Side-chain replacements in a minibinder against Giardia ribosomal protein S12

The target was ribosomal protein S12 from Giardia, with the sequence: MADTTRENFLKETFKRIHNMDGLVTGHRQVFKYLERKRAKICFLASDCEEKQYADIVECLCKEYKVHLCKKFTRRTLGELTGQVRCLADSDKIIKVVPASACVIHNFVGMSSGDVDSFLTKLDEQ

The starting design, a 64-residue minibinder, had the sequence: MSVDEVIEELIRRYPNDLDKAVEVLFKTLEARGYSKAAIKKIRIKFIILWIDDGQRRRRLGLNQ

In silico complex, binder last:
């Protein structure tokens, strides 16, 4: 069962990073950032439909020693990265565009302590 | 036929079967004498382009 405090912390942190242009989504952008060694953390959806793409991401993260998190589904990654449509003038989500992969490349405005807290929360079971 | 032309042809031929497309790509490049390292890079490029093409077609409504 997910910890509501953990979930809210992760959502707010992703929102902060997304709003500061510190992350990218999509197969091409994720590969680009991994290949150019600009990825600080990589997320690969647990239900990524394209196994061959997933294998590439896993291989690159291992080779370049990039932290890889596989704990989130495509839907959850879509929500975390802001790929949502909400009911007009509401926080109610009516559609999520799934994301198969995401890279955080910049923790803009986050202290080293904030980053450590984020990484700790990601690795919690 | 150039590598790029092979890629485009295989995307057109196998728009819904990435595994088959990659299998044919590998056989084609192997038959042309490409090194293992070159095939690895071309396969990665192919997979990304294959996925991008499928997403582009859905955005444009070409898969109706």
């Amino acid at each position: 069962m997910a910890d509501t405090t953990r979930e809210n912390f992760l959502k707010e942190t992703f929102k902060r990073i997304h709003n500061m242009d510190g992350l990218v989504t999509g197969h091409r952008q994720v590969f680009k950032y991994l290949e150019r060694k600009r990825a600080k953390i990589c997320f690969l959806a647990s239900d990524c439909e394209e196994k061959q793409y997933a294998d590439i991401v896993e291989c690159l993260c291992k080779e370049y020693k990039v932290h890889l998190c596989k704990k989130f589904t495509r839907r959850t990654l879509g929500e975390l990265t802001g790929q949502v449509r909400c009911l007009a003038d509401s926080d109610k989500i009516i559609k999520v565009v799934p994301a198969s992969a995401c890279v955080i490349h910049n923790f803009v405005g986050m202290s080293s302590g904030d980053v450590d807290s984020f990484l700790t929360k990601l690795d919690e079971q | 036929m150039s590598v790029d032309e092979v890629i485009e042809e295989l995307i057109r031929r196998y728009p819904n079967d990435l595994d088959k497309a990659v299998e044919v790509l590998f056989k084609t490049l192997e038959a042309r004498g490409y090194s293992k390292a070159a095939i690895k890079k071309i396969r990665i490029k192919f997979i990304i382009l294959w996925i991008d093409d499928g997403q582009r077609r859905r955005r444009l409504g070409l898969n109706q």

All structures and effects reported here came from computational prediction, and none was measured.

The first candidate carried histidine in place of both Arg43 and Ile51 of the binder, and it scored far below the starting design. Both positions lay on the binder's third helix, where Arg43 had formed a hydrogen bond to target Gln52 and Ile51 had rested against target His27, Glu50 and Tyr53. The variant could not be placed reliably on the target, so its new contacts were unknown. Histidine is shorter than arginine and more polar than isoleucine, and either difference could have contributed.

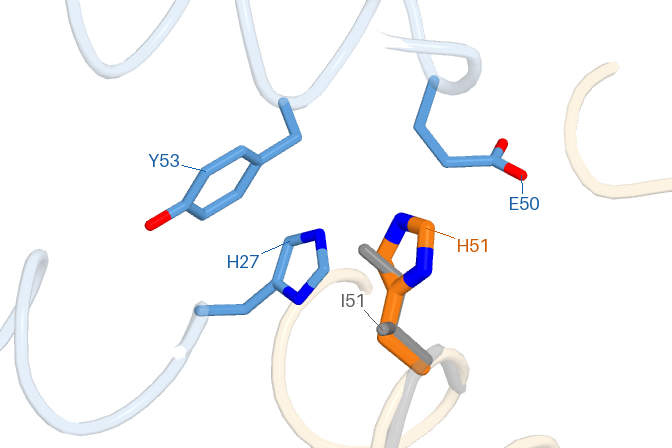
Histidine in place of binder Ile51, overlaid on the earlier pose near target His27, Glu50 and Tyr53, with the old side chain in gray, the new one in orange and target residues in blue. Only one of the repeated predictions is pictured each time, with dashes for its possible hydrogen bonds; the text goes by what most predictions agree on, which may be fewer bonds.

With tyrosine in place of Val22 and glutamate in place of Asp52, predicted binding was reduced. Val22, on the binder's second helix, had touched target Gln52, while binder Asp52, on the third helix, had formed a salt bridge with target Arg28. No dependable arrangement of the complex emerged. The tyrosine ring may have crowded the glutamine, or the longer acid may have shifted the charge pair, but the two effects were not separated.

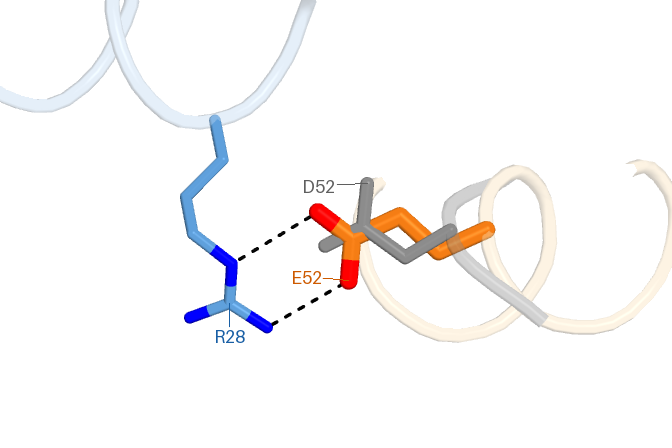
Glutamate in place of binder Asp52, shown with target Arg28.

Histidine in place of Ile51, made alone, was strongly disfavored by the calculation. The modelled position of the binder again became uncertain, and nothing could be said of how the ring met target His27, Glu50 and Tyr53. This replacement was thus sufficient for a large loss even with binder Arg43 intact. A rigid, polar imidazole probably suited that surface less well than an aliphatic side chain.

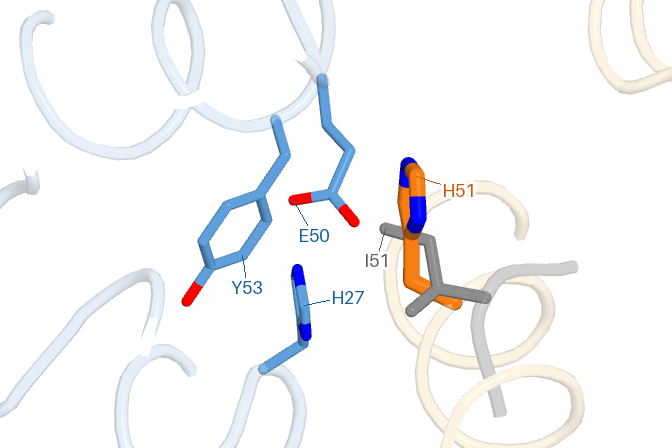
Histidine in place of binder Ile51, shown with target His27, Glu50 and Tyr53.

Glutamine in place of Ile51 also lowered predicted affinity, though less severely, and the starting design remained the current lead. No trustworthy contacts were available to compare with those of isoleucine. Glutamine is flexible and has no ring, so shape alone seemed unlikely to explain both results at this position. The common feature was a polar group where hydrocarbon had covered target His27 and Tyr53.

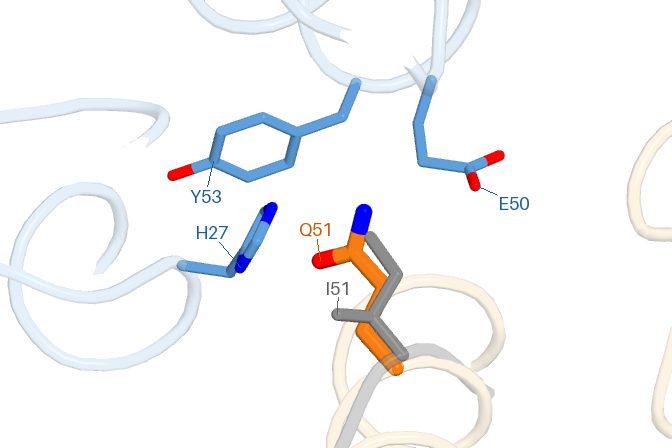
Glutamine in place of binder Ile51, overlaid on the earlier pose beside target His27, Glu50 and Tyr53.

The next candidate had valine in place of Ile47, and predicted binding was improved. From the third helix, isoleucine had contacted target Gln52 and Tyr53; valine kept both and also reached target Ile56. Elsewhere, binder Leu18 came against target Gln52, and binder Arg43 against target Ile56. Valine is branched and nonpolar like isoleucine but has one carbon fewer, which may have let the binder settle closer to the target helix. This candidate became the current lead.

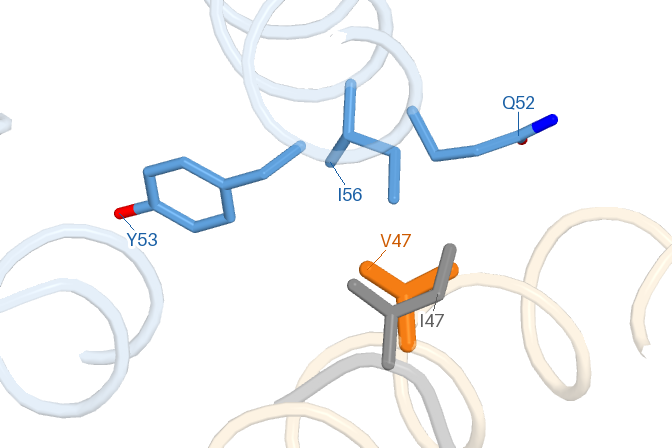
Valine in place of binder Ile47, shown with target Gln52, Tyr53 and Ile56.

When serine was put in place of Arg43, predicted affinity fell sharply. In the current lead, the arginine had formed hydrogen bonds to target Gln52, including its backbone, and had lain along target Ile56. The serine variant yielded no reliable complex. Although serine can form hydrogen bonds, it was probably too short to span the same gap, and it lacked the long aliphatic stem that arginine can lay against a nonpolar neighbor.

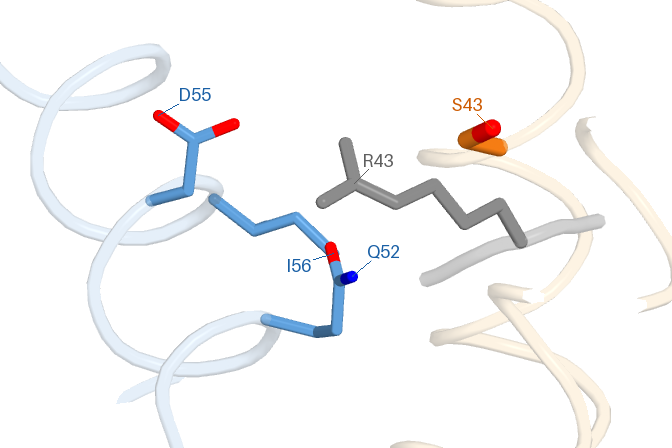
Serine in place of binder Arg43, shown with target Gln52, Asp55 and Ile56.

A candidate with threonine in place of Ile48 scored above the current lead. This third-helix isoleucine had leaned on target Arg28 and Phe31, whereas threonine sat against target His27 and Arg28 and made a backbone-mediated hydrogen bond with His27. Binder Arg43 gained contact with target Asp55, while binder Val47 drew away from target Gln52 and binder Ile51 from target Glu50. A smaller, partly polar side chain plausibly fitted better beside the histidine and arginine. The replacement was carried forward together with Val47.

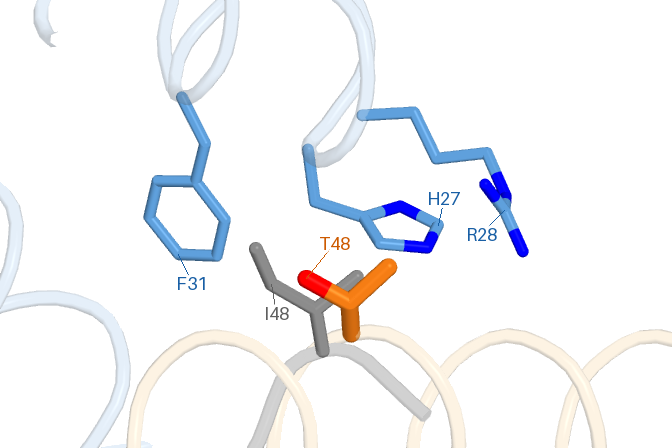
Threonine in place of binder Ile48, shown with target His27, Arg28 and Phe31.

Alanine in place of Leu18, combined with asparagine in place of Asp52, was expected to hurt binding greatly. Leu18, on the binder's second helix, had touched target Glu50 and Gln52. Binder Asp52 had by then added a hydrogen bond with target His27 to its salt bridge with target Arg28. The new interface was too uncertain to interpret. Asparagine lacks the charge needed for a salt bridge and alanine offers little packing surface, but this pair alone did not show which mattered more.

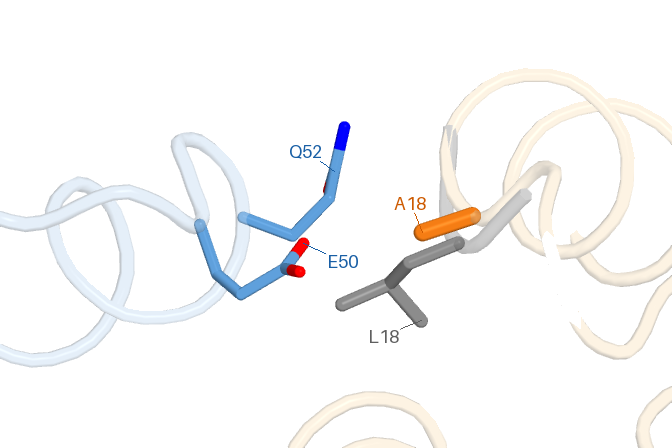
Alanine in place of binder Leu18, overlaid on the earlier pose beside target Glu50 and Gln52.

With tyrosine in place of Arg43 and aspartate in place of Thr48, the design scored far below the current lead. Arg43 had supplied a hydrogen bond to target Gln52, a salt bridge to target Asp55 and packing against Asp55 and Ile56, while Thr48 had adjoined target His27 and Arg28. The calculation did not settle on a binding mode. Tyrosine could not have kept the salt bridge, and aspartate may have been costly to bury even near an arginine, although neither replacement was tested alone.

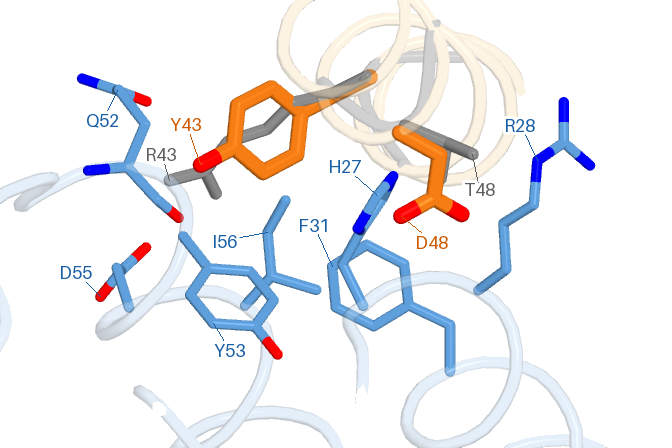
Tyrosine in place of binder Arg43 and aspartate in place of Thr48, overlaid on the earlier pose with target His27, Arg28, Phe31, Gln52, Tyr53, Asp55 and Ile56.

Glycine in place of Leu18 and phenylalanine in place of Lys40 were introduced together, and predicted affinity rose. Glycine gave up the leucine's packing against target Glu50 and Gln52, only grazing the latter. Lys40, on the third helix, had made no persistent contact, but phenylalanine lay against target Ile56, Cys59 and Leu60. Binder Val47 exchanged target Tyr53 for Phe31 and Gln52, and binder Arg43 lost its packing against target Asp55.

Covering that nonpolar patch with an aromatic ring was a plausible source of the gain, but no variant isolated it. The result also suggested that the leucine side chain was dispensable, pointing tentatively to the loss of binder Asp52 as the problem in the earlier alanine and asparagine pair. Both Gly18 and Phe40 were kept in the current lead.

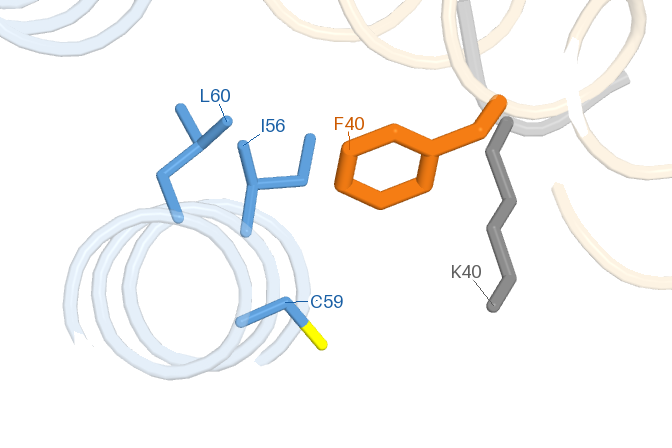
Phenylalanine in place of binder Lys40, shown with target Ile56, Cys59 and Leu60.

Alanine in place of both Val22 and Ile44 greatly reduced predicted binding. Ala22 still touched target Gln52, as valine had. On the third helix, Ile44 had spanned target Phe31, Glu35, Ile56 and Leu60, whereas Ala44 reached only Phe31 and Ile56. Binder Val47 moved from target Phe31 back to Tyr53, and binder Thr48 lost its hydrogen bond with target His27. These changes suggested an underfilled hydrophobic center around position 44, though a contribution from position 22 could not be excluded.

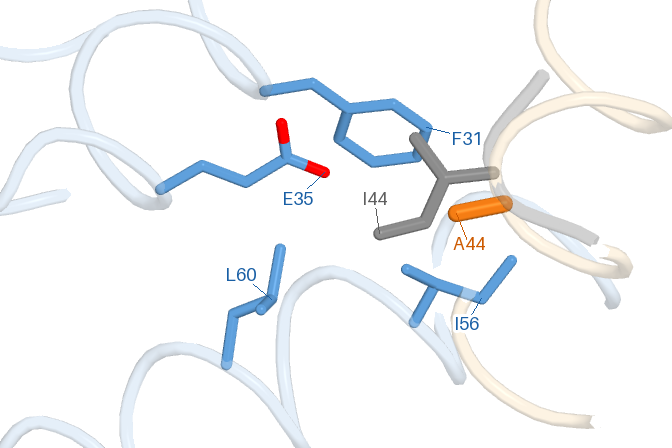
Alanine in place of binder Ile44, shown with target Phe31, Glu35, Ile56 and Leu60.

Lysine in place of Val47 was heavily disfavored by the calculation. Valine had been nestled among target Phe31, Gln52 and Ile56, and the lysine variant had no well-defined placement. A long, charged side chain would probably have been both crowded and poorly hydrated there. Together with the earlier preference for valine over isoleucine, this indicated a site suited to a compact nonpolar residue.

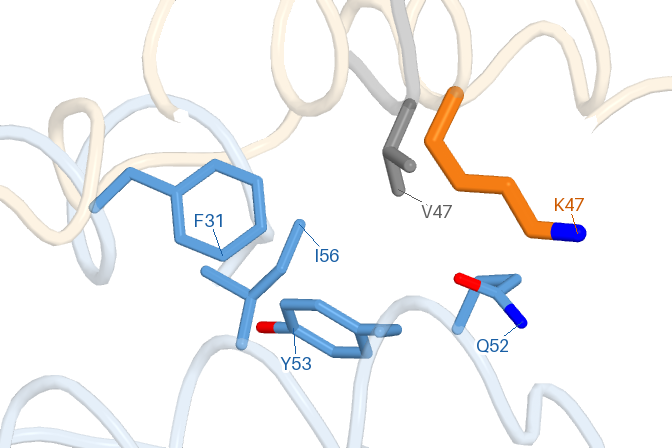
Lysine in place of binder Val47, overlaid on the earlier pose with target Phe31, Gln52, Tyr53 and Ile56.

With leucine in place of Ile51, predicted binding was essentially unchanged. Leucine preserved the contacts with target His27 and Tyr53 and added one with target Glu50, to no evident benefit. Set beside the histidine and glutamine results, this suggested that aliphatic character mattered more here than the exact branching. The current lead retained isoleucine.

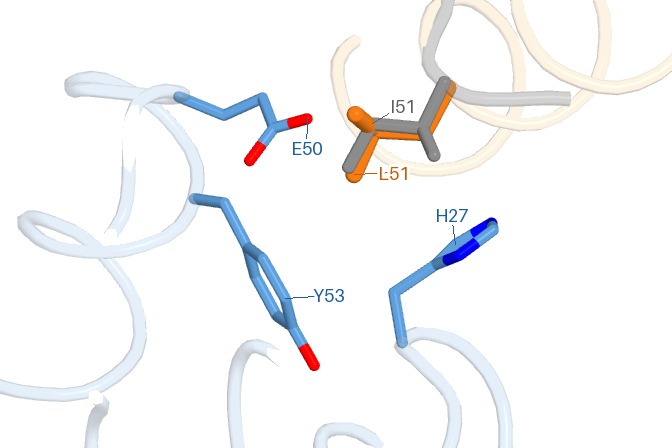
Leucine in place of binder Ile51, shown with target His27, Glu50 and Tyr53.

A candidate bearing asparagine in place of Asp17 scored about level with the current lead. The position lay in a binder loop, and neither side chain engaged the target consistently. Removing a charge away from the contact surface appeared to matter little, and the replacement was not kept.

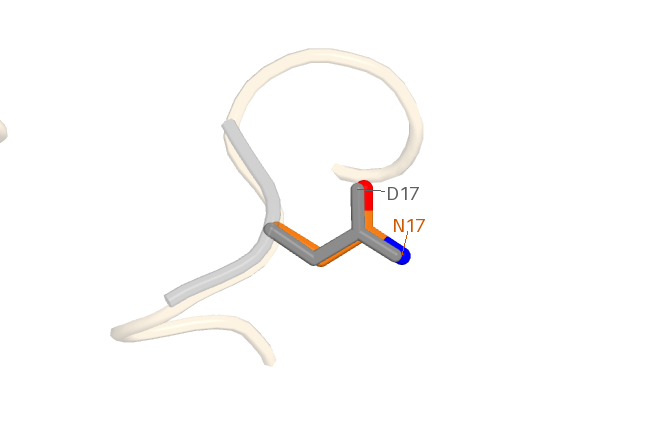
Asparagine in place of binder Asp17, with no target residue near enough to be drawn.

Leucine in place of both Phe46 and Ile51 was expected neither to help nor to hurt. Although position 46 belonged to the third helix, it had no lasting contact with the target as either residue. Leu51 again touched target Glu50 as well as His27 and Tyr53, and binder Phe40 lost contact with target Ile56 at no apparent cost. Since Leu51 alone had been neutral, Leu46 seemed to be tolerated too. Neither was carried forward.

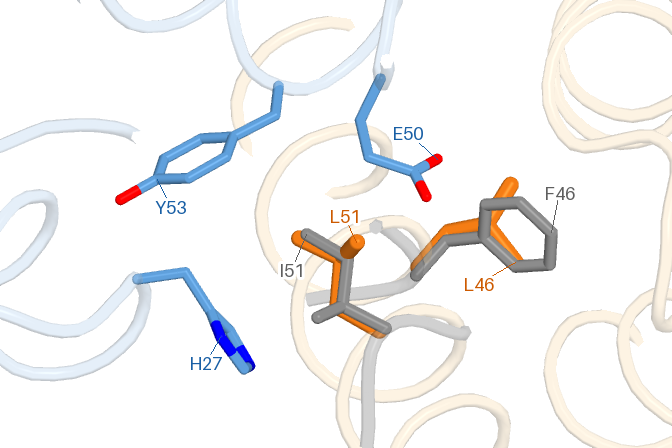
Leucine in place of binder Ile51 and Phe46, shown with target His27, Glu50 and Tyr53.

Lysine in place of Ile44 caused predicted affinity to fall steeply. The isoleucine had filled the space between target Phe31, Glu35, Ile56 and Leu60, and no credible arrangement was obtained for lysine. Pairing with target Glu35 might have seemed possible, but the other neighbors were hydrophobic and probably made a poor setting for a charge. The result agreed with the earlier alanine pair in suggesting a need for nonpolar bulk at this position.

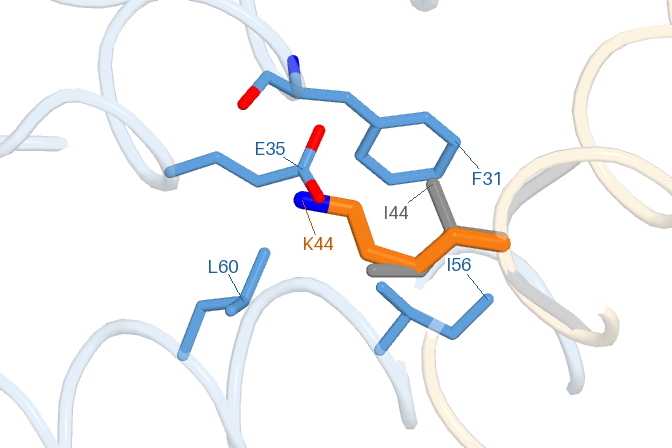
Lysine in place of binder Ile44, overlaid on the earlier pose with target Phe31, Glu35, Ile56 and Leu60.

Serine in place of Val22, together with leucine in place of Ile51, scored below the current lead. Serine stayed against target Gln52 and formed a new hydrogen bond to it, while leucine lay against target His27, Glu50 and Tyr53 as before. Because Leu51 had been neutral alone, serine was the likelier cause, although the contacts did not explain the loss. Valine may have supported the packing of the binder's own helices, or the hydroxyl may have gained too little to offset leaving water.

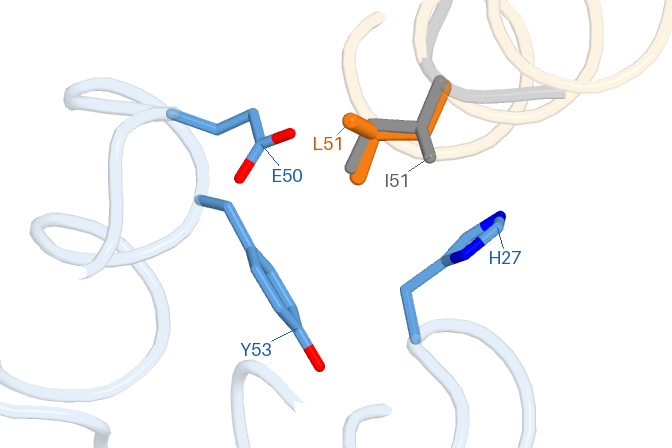
Leucine in place of binder Ile51, drawn beside target His27, Glu50 and Tyr53.

With tryptophan in place of Thr48 and aspartate in place of Leu49, predicted binding was much reduced. Thr48 had fitted against target His27 and Arg28 and shared a hydrogen bond with His27, whereas its third-helix neighbor Leu49 had only brushed Arg28. The variant's position on the target was unresolved. Tryptophan may have been too large for the site, and aspartate may have destabilized the helix, but their separate effects remained unknown.

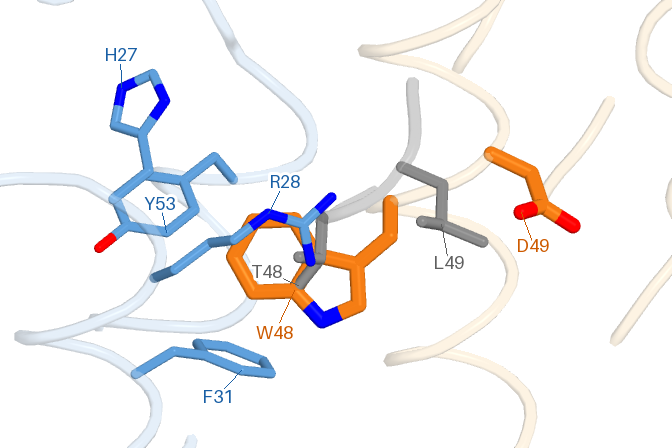
Tryptophan in place of binder Thr48 and aspartate in place of Leu49, shown with target His27, Arg28, Phe31 and Tyr53.

The best design overall carried glycine in place of Leu18, phenylalanine in place of Lys40, valine in place of Ile47 and threonine in place of Ile48. It scored far above the starting design, and its interface was predicted with confidence.

Its sequence was: MSVDEVIEELIRRYPNDGDKAVEVLFKTLEARGYSKAAIFKIRIKFVTLWIDDGQRRRRLGLNQ

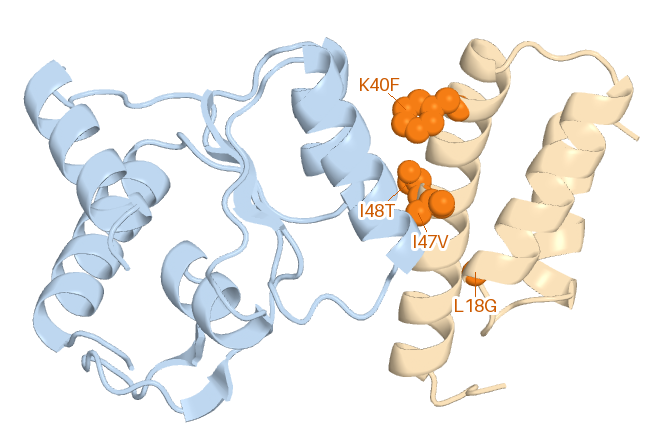
The whole final complex, with the target in pale blue, the binder in pale orange and the side chains that differ from the starting design as orange spheres.

Taken together, the predictions favored a binder whose third helix presented a well-fitted nonpolar face to the target. Binder position 44 called for a substantial hydrophobic side chain against target Phe31, Ile56 and Leu60, and position 47 for a compact one such as valine. Position 51 accepted isoleucine or leucine against target His27 and Tyr53. Phenylalanine at position 40, favored in combination with Gly18, extended this face over target Ile56, Cys59 and Leu60.

Around that face, the favored design matched the target's polar groups. Binder Arg43 reached target Gln52 and Asp55, while the small Thr48 and the acidic Asp52 met target His27 and Arg28. From the second helix, binder Asp19 formed a hydrogen bond to target Gln52 and Val22 rested against it. The calculations disfavored lysine at positions 44 and 47, histidine or glutamine at 51, and serine at 43. Paired replacements argued, less directly, against shrinking Ile44, exchanging Val22 or Asp52, and placing a bulky or acidic residue at 48. An added contact or hydrogen bond did not in itself ensure better predicted binding.